# Nanobody variants against an Asp23/Gls24 family protein

The target is an Asp23/Gls24 family envelope stress response protein from Streptosporangiales.

Target sequence: MSELAHEIAEVVRRCPDVADLSGGPFGTVATYLPGERVSGVALREDEVEVSVVVQPGRPLPEIADEVRAAVAPLVGDRPVNVHIGGIR

Starting nanobody, numbered sequentially along the chain: QVKLQESGGGLVQPGGSLRLSCASSVPDIRLYYMGWYRQAPGKQRELVAGITSRGITYYADSVKGRFTISRDDAKNTVFLQMNSLTTEDTAVYYCNALRYRGGVESRYWGQGTQVTVSS

A model of the two together, with the target as the first chain:
């Protein structure tokens, strides 16, 4: 049984330029589920936020657009905000 | 503008197979996330399968292992191979093209093709 936060995390991790999901500079981008925490994915009433650390090489706006396109189909009409918190 | 045309729907018995095609007027669908959605009577439209511009696929749990999305960018076409069909797969299937550029969304829908699984 999959939950939406886990589906989003799986899709994001499969994006070629994504090194990992990250809770952001203050650790606040997360979804809390019974007994666990999904870092880097925040499901809000009016938006979905995804925070990632990326590999170097491609322009960051292009990476953000690709992540946004991969996540948007999963979340209906909610806008997807992608934050790139670092490069590794 | 982008025009999407689905084909390949029809009537099939449970356990059967169909292959849907979506032809695009966009000269370079390499830039688009391509998706198949379906809408059954009385239900909301749902994402069935998607494929990113770089070939990474997504499948809804209800179709994993039975459906395969693929793209042929040279022919501007995306496909959905549907195997082991059940009556729960009966729906209108829609092709969708999605792209972001600088955070700005472009999204296009086909008109849909009916798939009916009935004994």
């Amino acid at each position: 049984m999959s939950e939406l936060a886990h589906e989003i995390a799986e899709v994001v991790r499969r994006c070629p330029d994504v090194a990992d999901l990250s809770g952001g500079p203050f650790g606040t981008v997360a979804t809390y589920l019974p007994g666990e925490r999904v870092s880097g994915v925040a499901l809000r009433e009016d938006e979905v936020e995804v925070s990632v650390v990326v590999q170097p090489g491609r322009p960051l706006p292009e990476i953000a657009d690709e992540v946004r396109a991969a996540v948007a189909p999963l979340v209906g009409d909610r806008p997807v905000n992608v934050h790139i918190g670092g490069i590794r | 503008q982008v025009k999407l045309q689905e084909s390949g729907g029809g009537l099939v018995q449970p356990g059967g197979s169909l292959r849907l095609s979506c032809a695009s007027s966009v000269p370079d669908i390499r830039l688009y996330y391509m998706g198949w959605y379906r809408q059954a009577p009385g239900k909301q439209r749902e994402l069935v399968a998607g494929i990113t511009s770089r070939g990474i696929t997504y499948y809804a749990d209800s179709v994993k292992g039975r459906f395969t999305i693929s793209r042929d960018d040279a022919k501007n076409t995306v496909f959905l191979q549907m195997n082991s069909l059940t009556t729960e797969d009966t729906a209108v299937y829609y092709c969708n093209a999605l792209r972001y550029r600088g955070g700005v969304e472009s999204r296009y829908w086909g008109q849909g093709t009916q798939v009916t699984v009935s004994s």

All structures and outcomes here come from computer prediction, not from laboratory measurement.

## 1. Gly103 to Met

Swapping Gly103 to Met in the binder's CDR3 ranks far lower than the starting design, which remains the reference. The glycine's backbone hydrogen-bonds to target Asp65, whereas the variant has no reliably modelled binding position. Glycine allows tight turns and close approaches, and a long side chain may interfere with either.

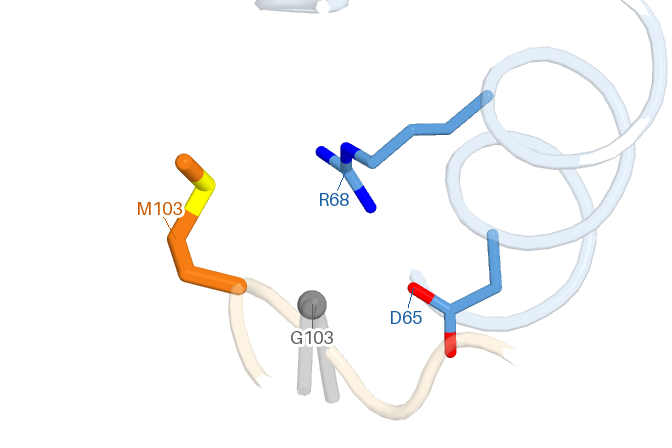
Gly103 to Met beside target Asp65 and Arg68, with the old side chain gray, the new one orange and target residues blue. The close-ups each come from a single predicted structure, whose polar contacts are dashed; the description keeps to bonds found in a majority of the models.

## 2. Arg30 to Lys

With Arg30 changed to Lys in CDR1, computed binding goes up, and this variant becomes the reference. The swap keeps the positive charge but replaces a broad guanidinium group with a smaller amine. Neither residue makes a lasting contact with the target, so the contacts do not explain the gain.

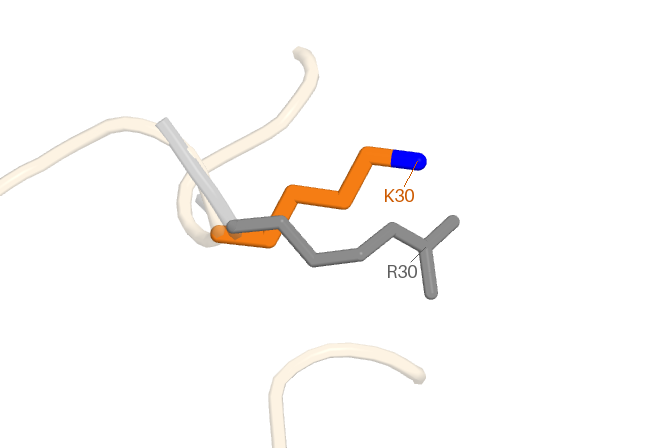
Arg30 to Lys, with no target residue near enough to draw.

## 3. Tyr100 to Met

Changing Tyr100 to Met in CDR3 is predicted to diminish binding sharply. The tyrosine lies against target Asp65, Arg68, Ala69 and Ala72, along one face of a helix. With methionine, the model finds no dependable arrangement of the complex. A slim, flexible chain probably cannot cover this surface as a broad ring does.

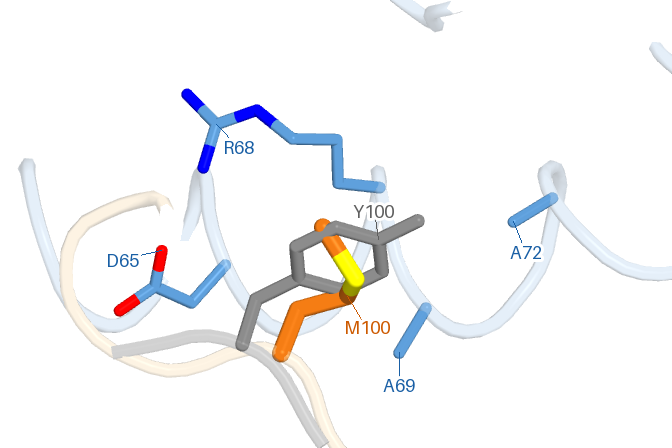
Tyr100 to Met among target Asp65, Arg68, Ala69 and Ala72.

## 4. Val104 to Arg

The CDR3 swap of Val104 to Arg ranks far below the reference. Valine has no persistent contact with the target, yet replacing it leaves the binder's placement uncertain. No lost contact accounts for this, although a long, charged residue could disturb the neighbouring glycines that bond to target Asp65.

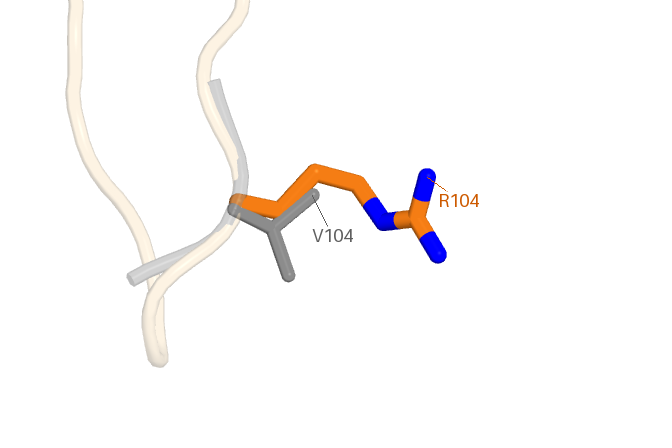
Val104 to Arg, overlaid on the reference pose, with no target residue within drawing range.

## 5. Thr52 to Tyr

Computed binding goes down when Thr52 is changed to Tyr in CDR2. Threonine only grazes target Ala70, while tyrosine rests against Ala69 and Ala70 and hydrogen-bonds to the Ala70 backbone. Binder Arg54 also gains contact with target Arg58.

However, binder Tyr33 loses its hold on both alanines, and binder Leu98 loses Ala69. The new ring seems to compete for surface that is already well covered, so its added contacts bring no net benefit.

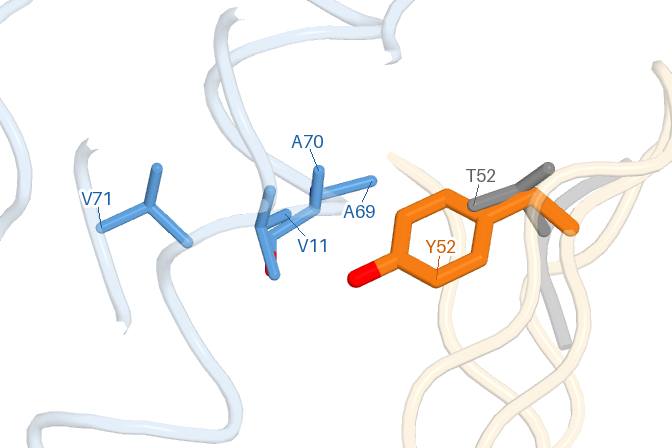
Thr52 to Tyr near target Val11, Ala69, Ala70 and Val71.

## 6. Asp28 to Asn

Replacing Asp28 with Asn in CDR1 leaves the ranking essentially unchanged, and the reference keeps its aspartate. The swap removes a negative charge while preserving size and shape. Neither residue engages the target consistently, which fits a position where that charge matters little.

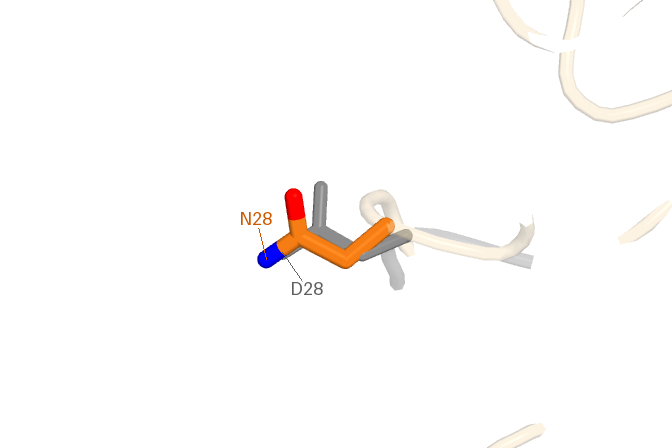
Asp28 to Asn, with no target residue close enough to show.

## 7. Gly103 to Asn

Swapping Gly103 to Asn in CDR3 is predicted to diminish binding greatly. The reference has a backbone hydrogen bond from here to target Asp65, but the variant cannot be placed with confidence. Asparagine is polar and often substitutes for glycine in turns, yet it fares poorly, as methionine does. This suggests that the position has little room for a side chain.

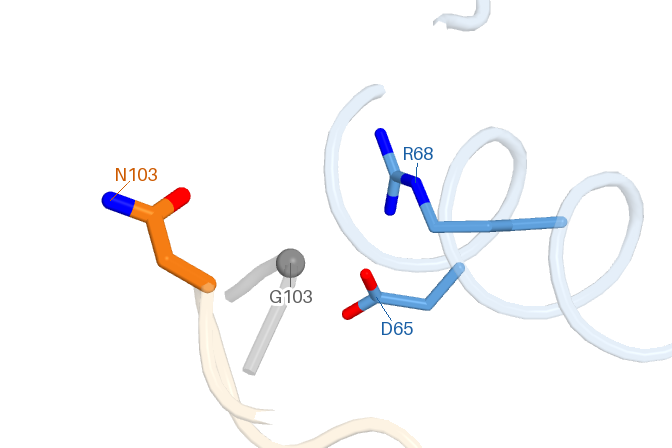
Gly103 to Asn, overlaid on the reference pose beside target Asp65 and Arg68.

## 8. Leu98 to Phe

The variant with Leu98 changed to Phe in CDR3 ranks much lower. Leucine nestles against target Ala69 and Pro73, and phenylalanine yields no trustworthy model of the complex. Both are hydrophobic, so shape is the likelier cause: a larger, rigid ring may not fit where the branched chain does.

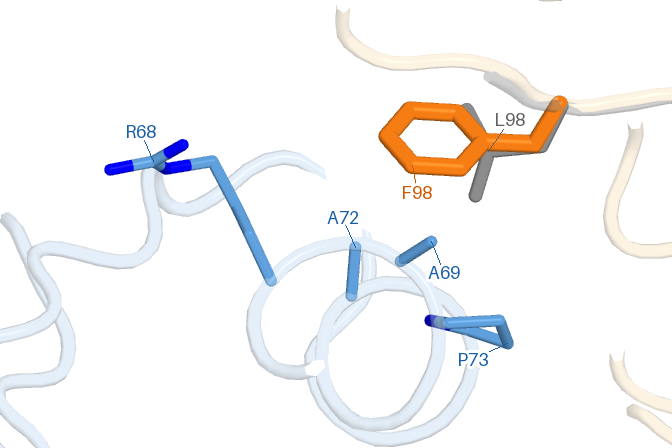
Leu98 to Phe, overlaid on the reference pose near target Arg68, Ala69, Ala72 and Pro73.

## 9. Arg107 to His

Computed binding drops steeply with the swap of Arg107 to His in CDR3. Arginine merely brushes target Ala72, but with the shorter, mostly neutral histidine the binding position becomes unclear. So light a contact does not explain so large an effect. The arginine may instead help to support the loop.

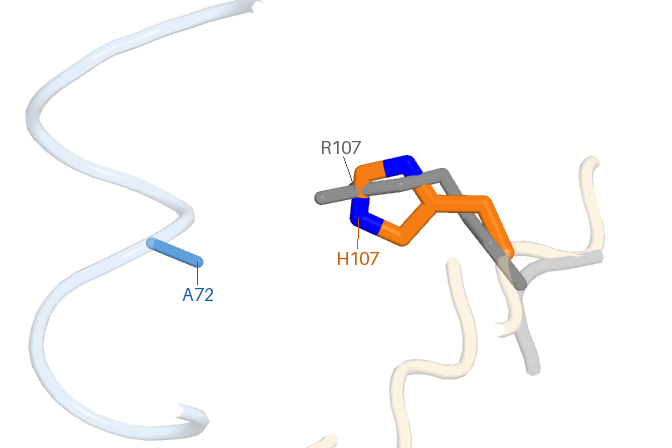
Arg107 to His, overlaid on the reference pose near target Ala72.

## 10. Ile56 to Phe

Changing Ile56 to Phe in CDR2 ranks far lower than the reference. Isoleucine leans on target Arg14, whose side chain offers a nonpolar stretch below its charged tip. An aromatic ring can stack on arginine, but this variant has no convincing docked position. The added bulk may disturb the fit, including the backbone hydrogen bond from adjacent binder Thr57 to Arg14.

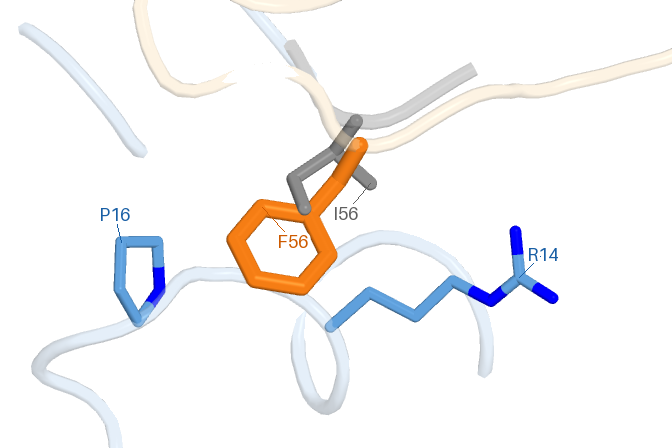
Ile56 to Phe beside target Arg14 and Pro16.

## 11. Arg54 to Gly

Swapping Arg54 to Gly in CDR2 makes computed binding go down sharply. Arginine lies against target Pro16 and forms salt bridges with Asp17 and Glu66, although it also sits near the like-charged Arg58. Glycine keeps no stable contact with the target, and binder Leu98 also slips off Ala69. The salt bridges and packing appear to be worth much more than any relief from repulsion.

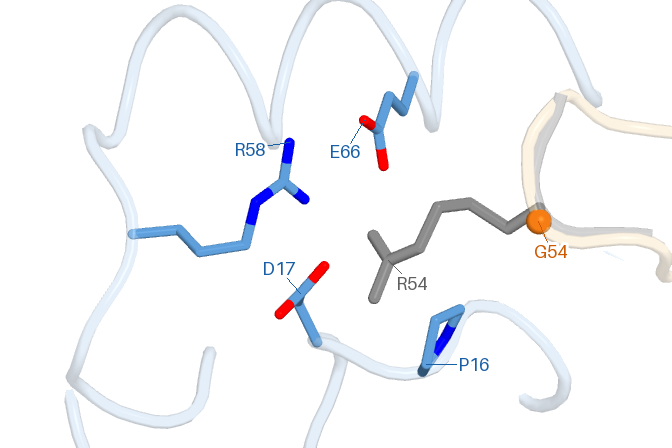
Arg54 to Gly near target Pro16, Asp17, Arg58 and Glu66.

## 12. Leu31 to Tyr

Replacing Leu31 with Tyr in CDR1 is predicted to boost binding, and the variant, which also carries Lys30, becomes the reference. Neither leucine nor tyrosine touches the target consistently here. Binder Leu98 loses its contact with target Ala69, which suggests that this particular contact is dispensable. The contacts offer no reason for the gain, though the larger, more polar ring could influence the shape of the binding loops.

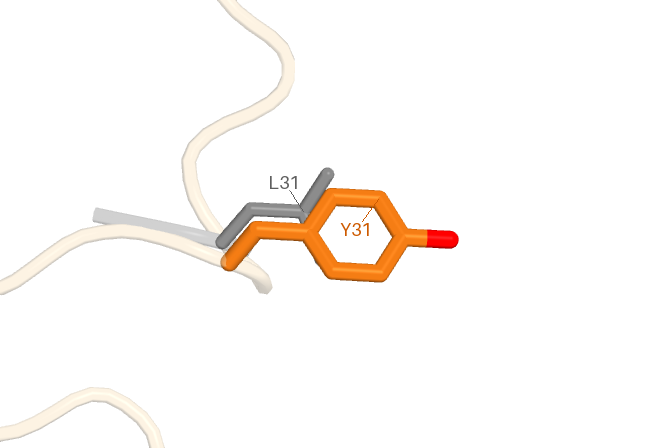
Leu31 to Tyr, with no target residue near enough to draw.

## 13. Arg101 to Ser

The CDR3 swap of Arg101 to Ser ranks far lower. Arginine makes only glancing contact with target Asp65, yet the serine variant has no well-defined place on the target. That contact alone says little about the size of the drop. Losing a positive charge near the aspartate, or altering the loop between Tyr100 and the glycines, might contribute.

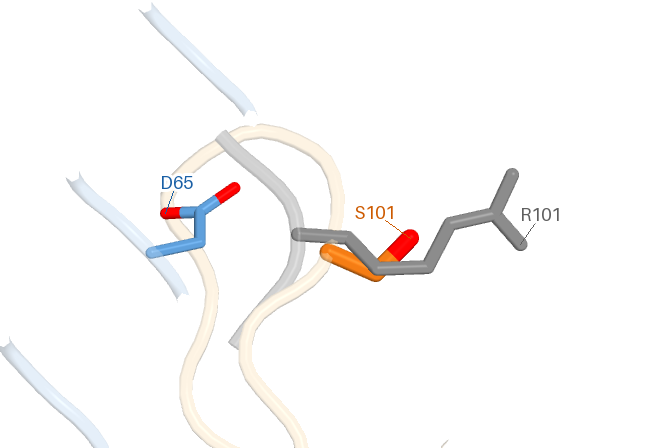
Arg101 to Ser, overlaid on the reference pose near target Asp65.

## 14. Tyr100 to His

With Tyr100 changed to His in CDR3, computed binding falls a long way. Tyrosine's coverage of target Asp65, Arg68, Ala69 and Ala72 gives way to an unreliable model of the complex. Histidine is aromatic but smaller and more polar. Taken with the methionine result, this suggests that neither a ring nor hydrophobicity alone is enough.

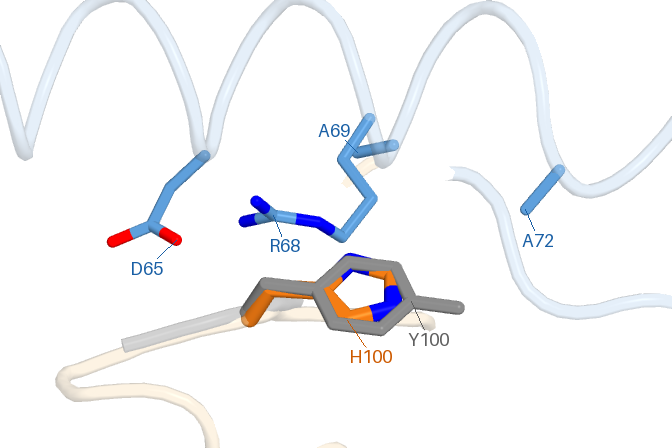
Tyr100 to His, overlaid on the reference pose among target Asp65, Arg68, Ala69 and Ala72.

## 15. Arg54 to Trp

Changing Arg54 to Trp in CDR2 ranks lower than the reference. Tryptophan preserves the arginine's packing against target Pro16 and Glu66, adds contact with Cys15 and removes the like-charge pairing with Arg58. It cannot form the salt bridges to Asp17 and Glu66. The drop is smaller than with glycine, so bulk seems to recover part of the arginine's contribution, with the rest probably depending on charge.

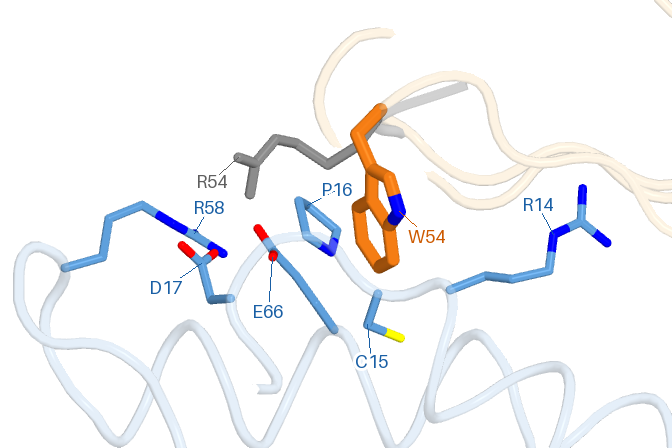
Arg54 to Trp near target Cys15, Pro16, Asp17, Arg58 and Glu66.

## 16. Gly103 to Ile

A large fall in computed binding follows the swap of Gly103 to Ile in CDR3. Where glycine supplies a backbone hydrogen bond to target Asp65, the branched isoleucine leaves the docking unresolved. Flexible, polar and branched replacements all rank far lower, which points to a need for glycine's small size or backbone freedom.

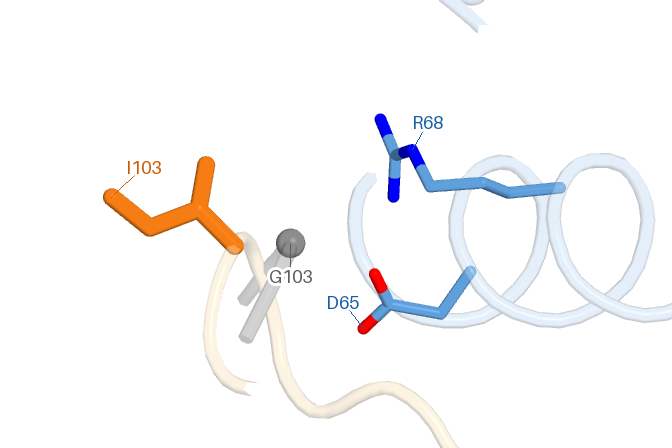
Gly103 to Ile, overlaid on the reference pose beside target Asp65 and Arg68.

## 17. Tyr33 to Ile

Swapping Tyr33 to Ile in CDR1 is predicted to diminish binding severely. The tyrosine spreads over target Ala69, Ala70 and Pro73, and no credible binding position emerges with isoleucine. Small alanines leave a shallow surface that suits a flat ring, and a shorter, branched chain probably cannot span it. This agrees with variant 5, where a lower rank accompanies Tyr33's loss of the alanines.

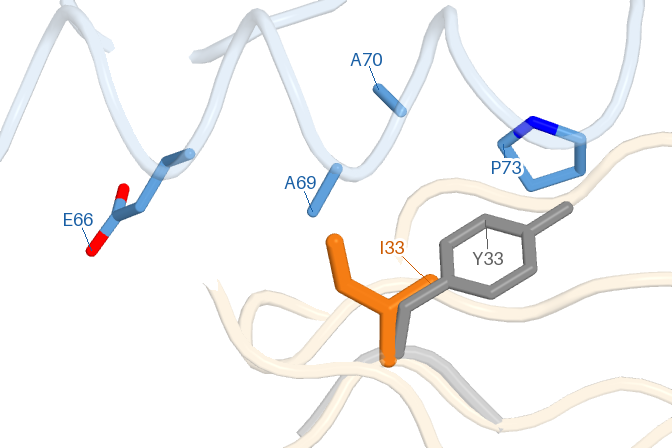
Tyr33 to Ile, overlaid on the reference pose near target Glu66, Ala69, Ala70 and Pro73.

## 18. Tyr100 to Arg

The variant with Tyr100 changed to Arg in CDR3 ranks far below the reference. Tyrosine sits on target Asp65, Arg68, Ala69 and Ala72, while arginine leaves the complex poorly defined. It could in principle pair with Asp65, but would also bring positive charge close to Arg68. Since methionine and histidine also rank far lower, the simplest shared explanation is the loss of tyrosine's broad ring.

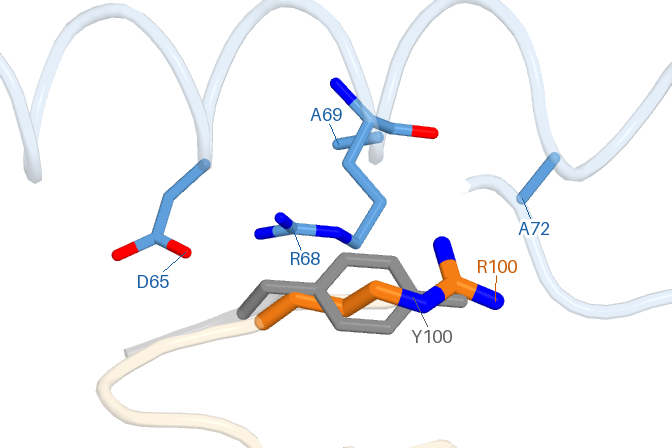
Tyr100 to Arg, overlaid on the reference pose among target Asp65, Arg68, Ala69 and Ala72.

## 19. Ile56 to Asn

Computed binding goes down greatly when Ile56 is changed to Asn in CDR2. Isoleucine provides a nonpolar surface against target Arg14, and the polar asparagine gives no secure placement of the binder. Because the larger phenylalanine also ranks far lower, the position seems to need both hydrophobic character and a compact shape.

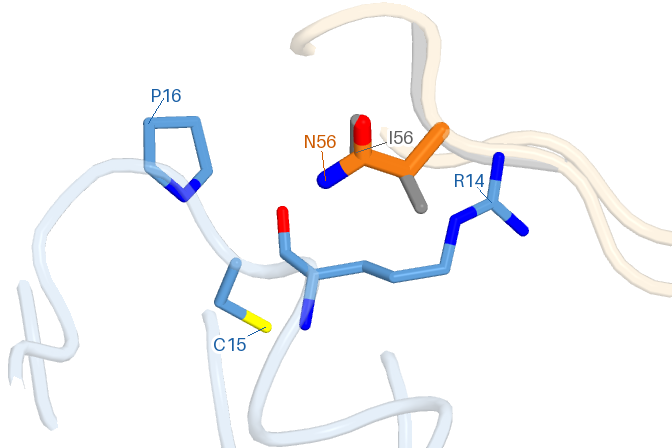
Ile56 to Asn, overlaid on the reference pose near target Arg14, Cys15 and Pro16.

## The best design

The best design is variant 12, which carries Arg30 to Lys and Leu31 to Tyr. It ranks higher than the starting nanobody, and its interface is predicted with moderate confidence.

Final sequence: QVKLQESGGGLVQPGGSLRLSCASSVPDIKYYYMGWYRQAPGKQRELVAGITSRGITYYADSVKGRFTISRDDAKNTVFLQMNSLTTEDTAVYYCNALRYRGGVESRYWGQGTQVTVSS

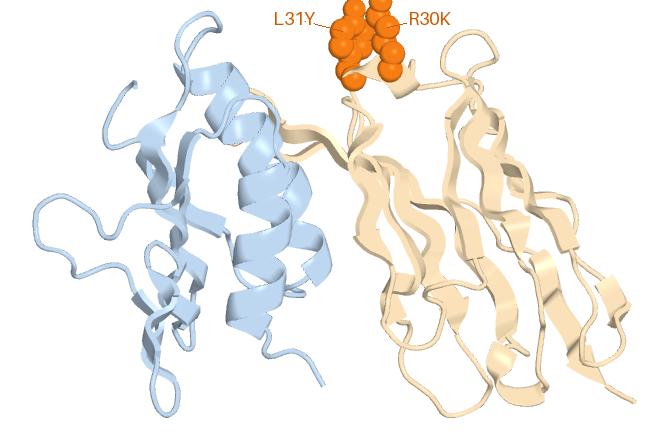
The whole final complex, with the target pale blue, the binder pale orange and the side chains that differ from the start as orange spheres.

## What the target wants from a binder

The predictions favor broad rings against the target's helical surface from Asp65 to Leu74. Binder Tyr33 covers Ala69, Ala70 and Pro73, while Tyr100 covers Asp65, Arg68, Ala69 and Ala72. Beside them, Pro73 is better served by leucine than by phenylalanine at binder position 98. Binder Leu47 and Tyr58 add contacts with Pro73 and Leu74 respectively, though neither is varied here.

At the polar parts of the site, the predictions favor binder Gly103, whose backbone joins that of Gly102 in bonding to target Asp65. They also favor a long, positive Arg54 to bridge target Asp17 and Glu66, and a compact, nonpolar Ile56 against target Arg14.

The swaps to avoid are those that put a side chain at binder position 103, crowd Tyr33 from position 52, remove the charge at 54, or replace the tyrosines at 33 and 100. Binder Arg101, Val104 and Arg107 also merit caution despite having little or no target contact. The only predicted gains come from Lys30 and Tyr31 in CDR1, which leave the main contact residues in place and help for reasons the contacts do not reveal.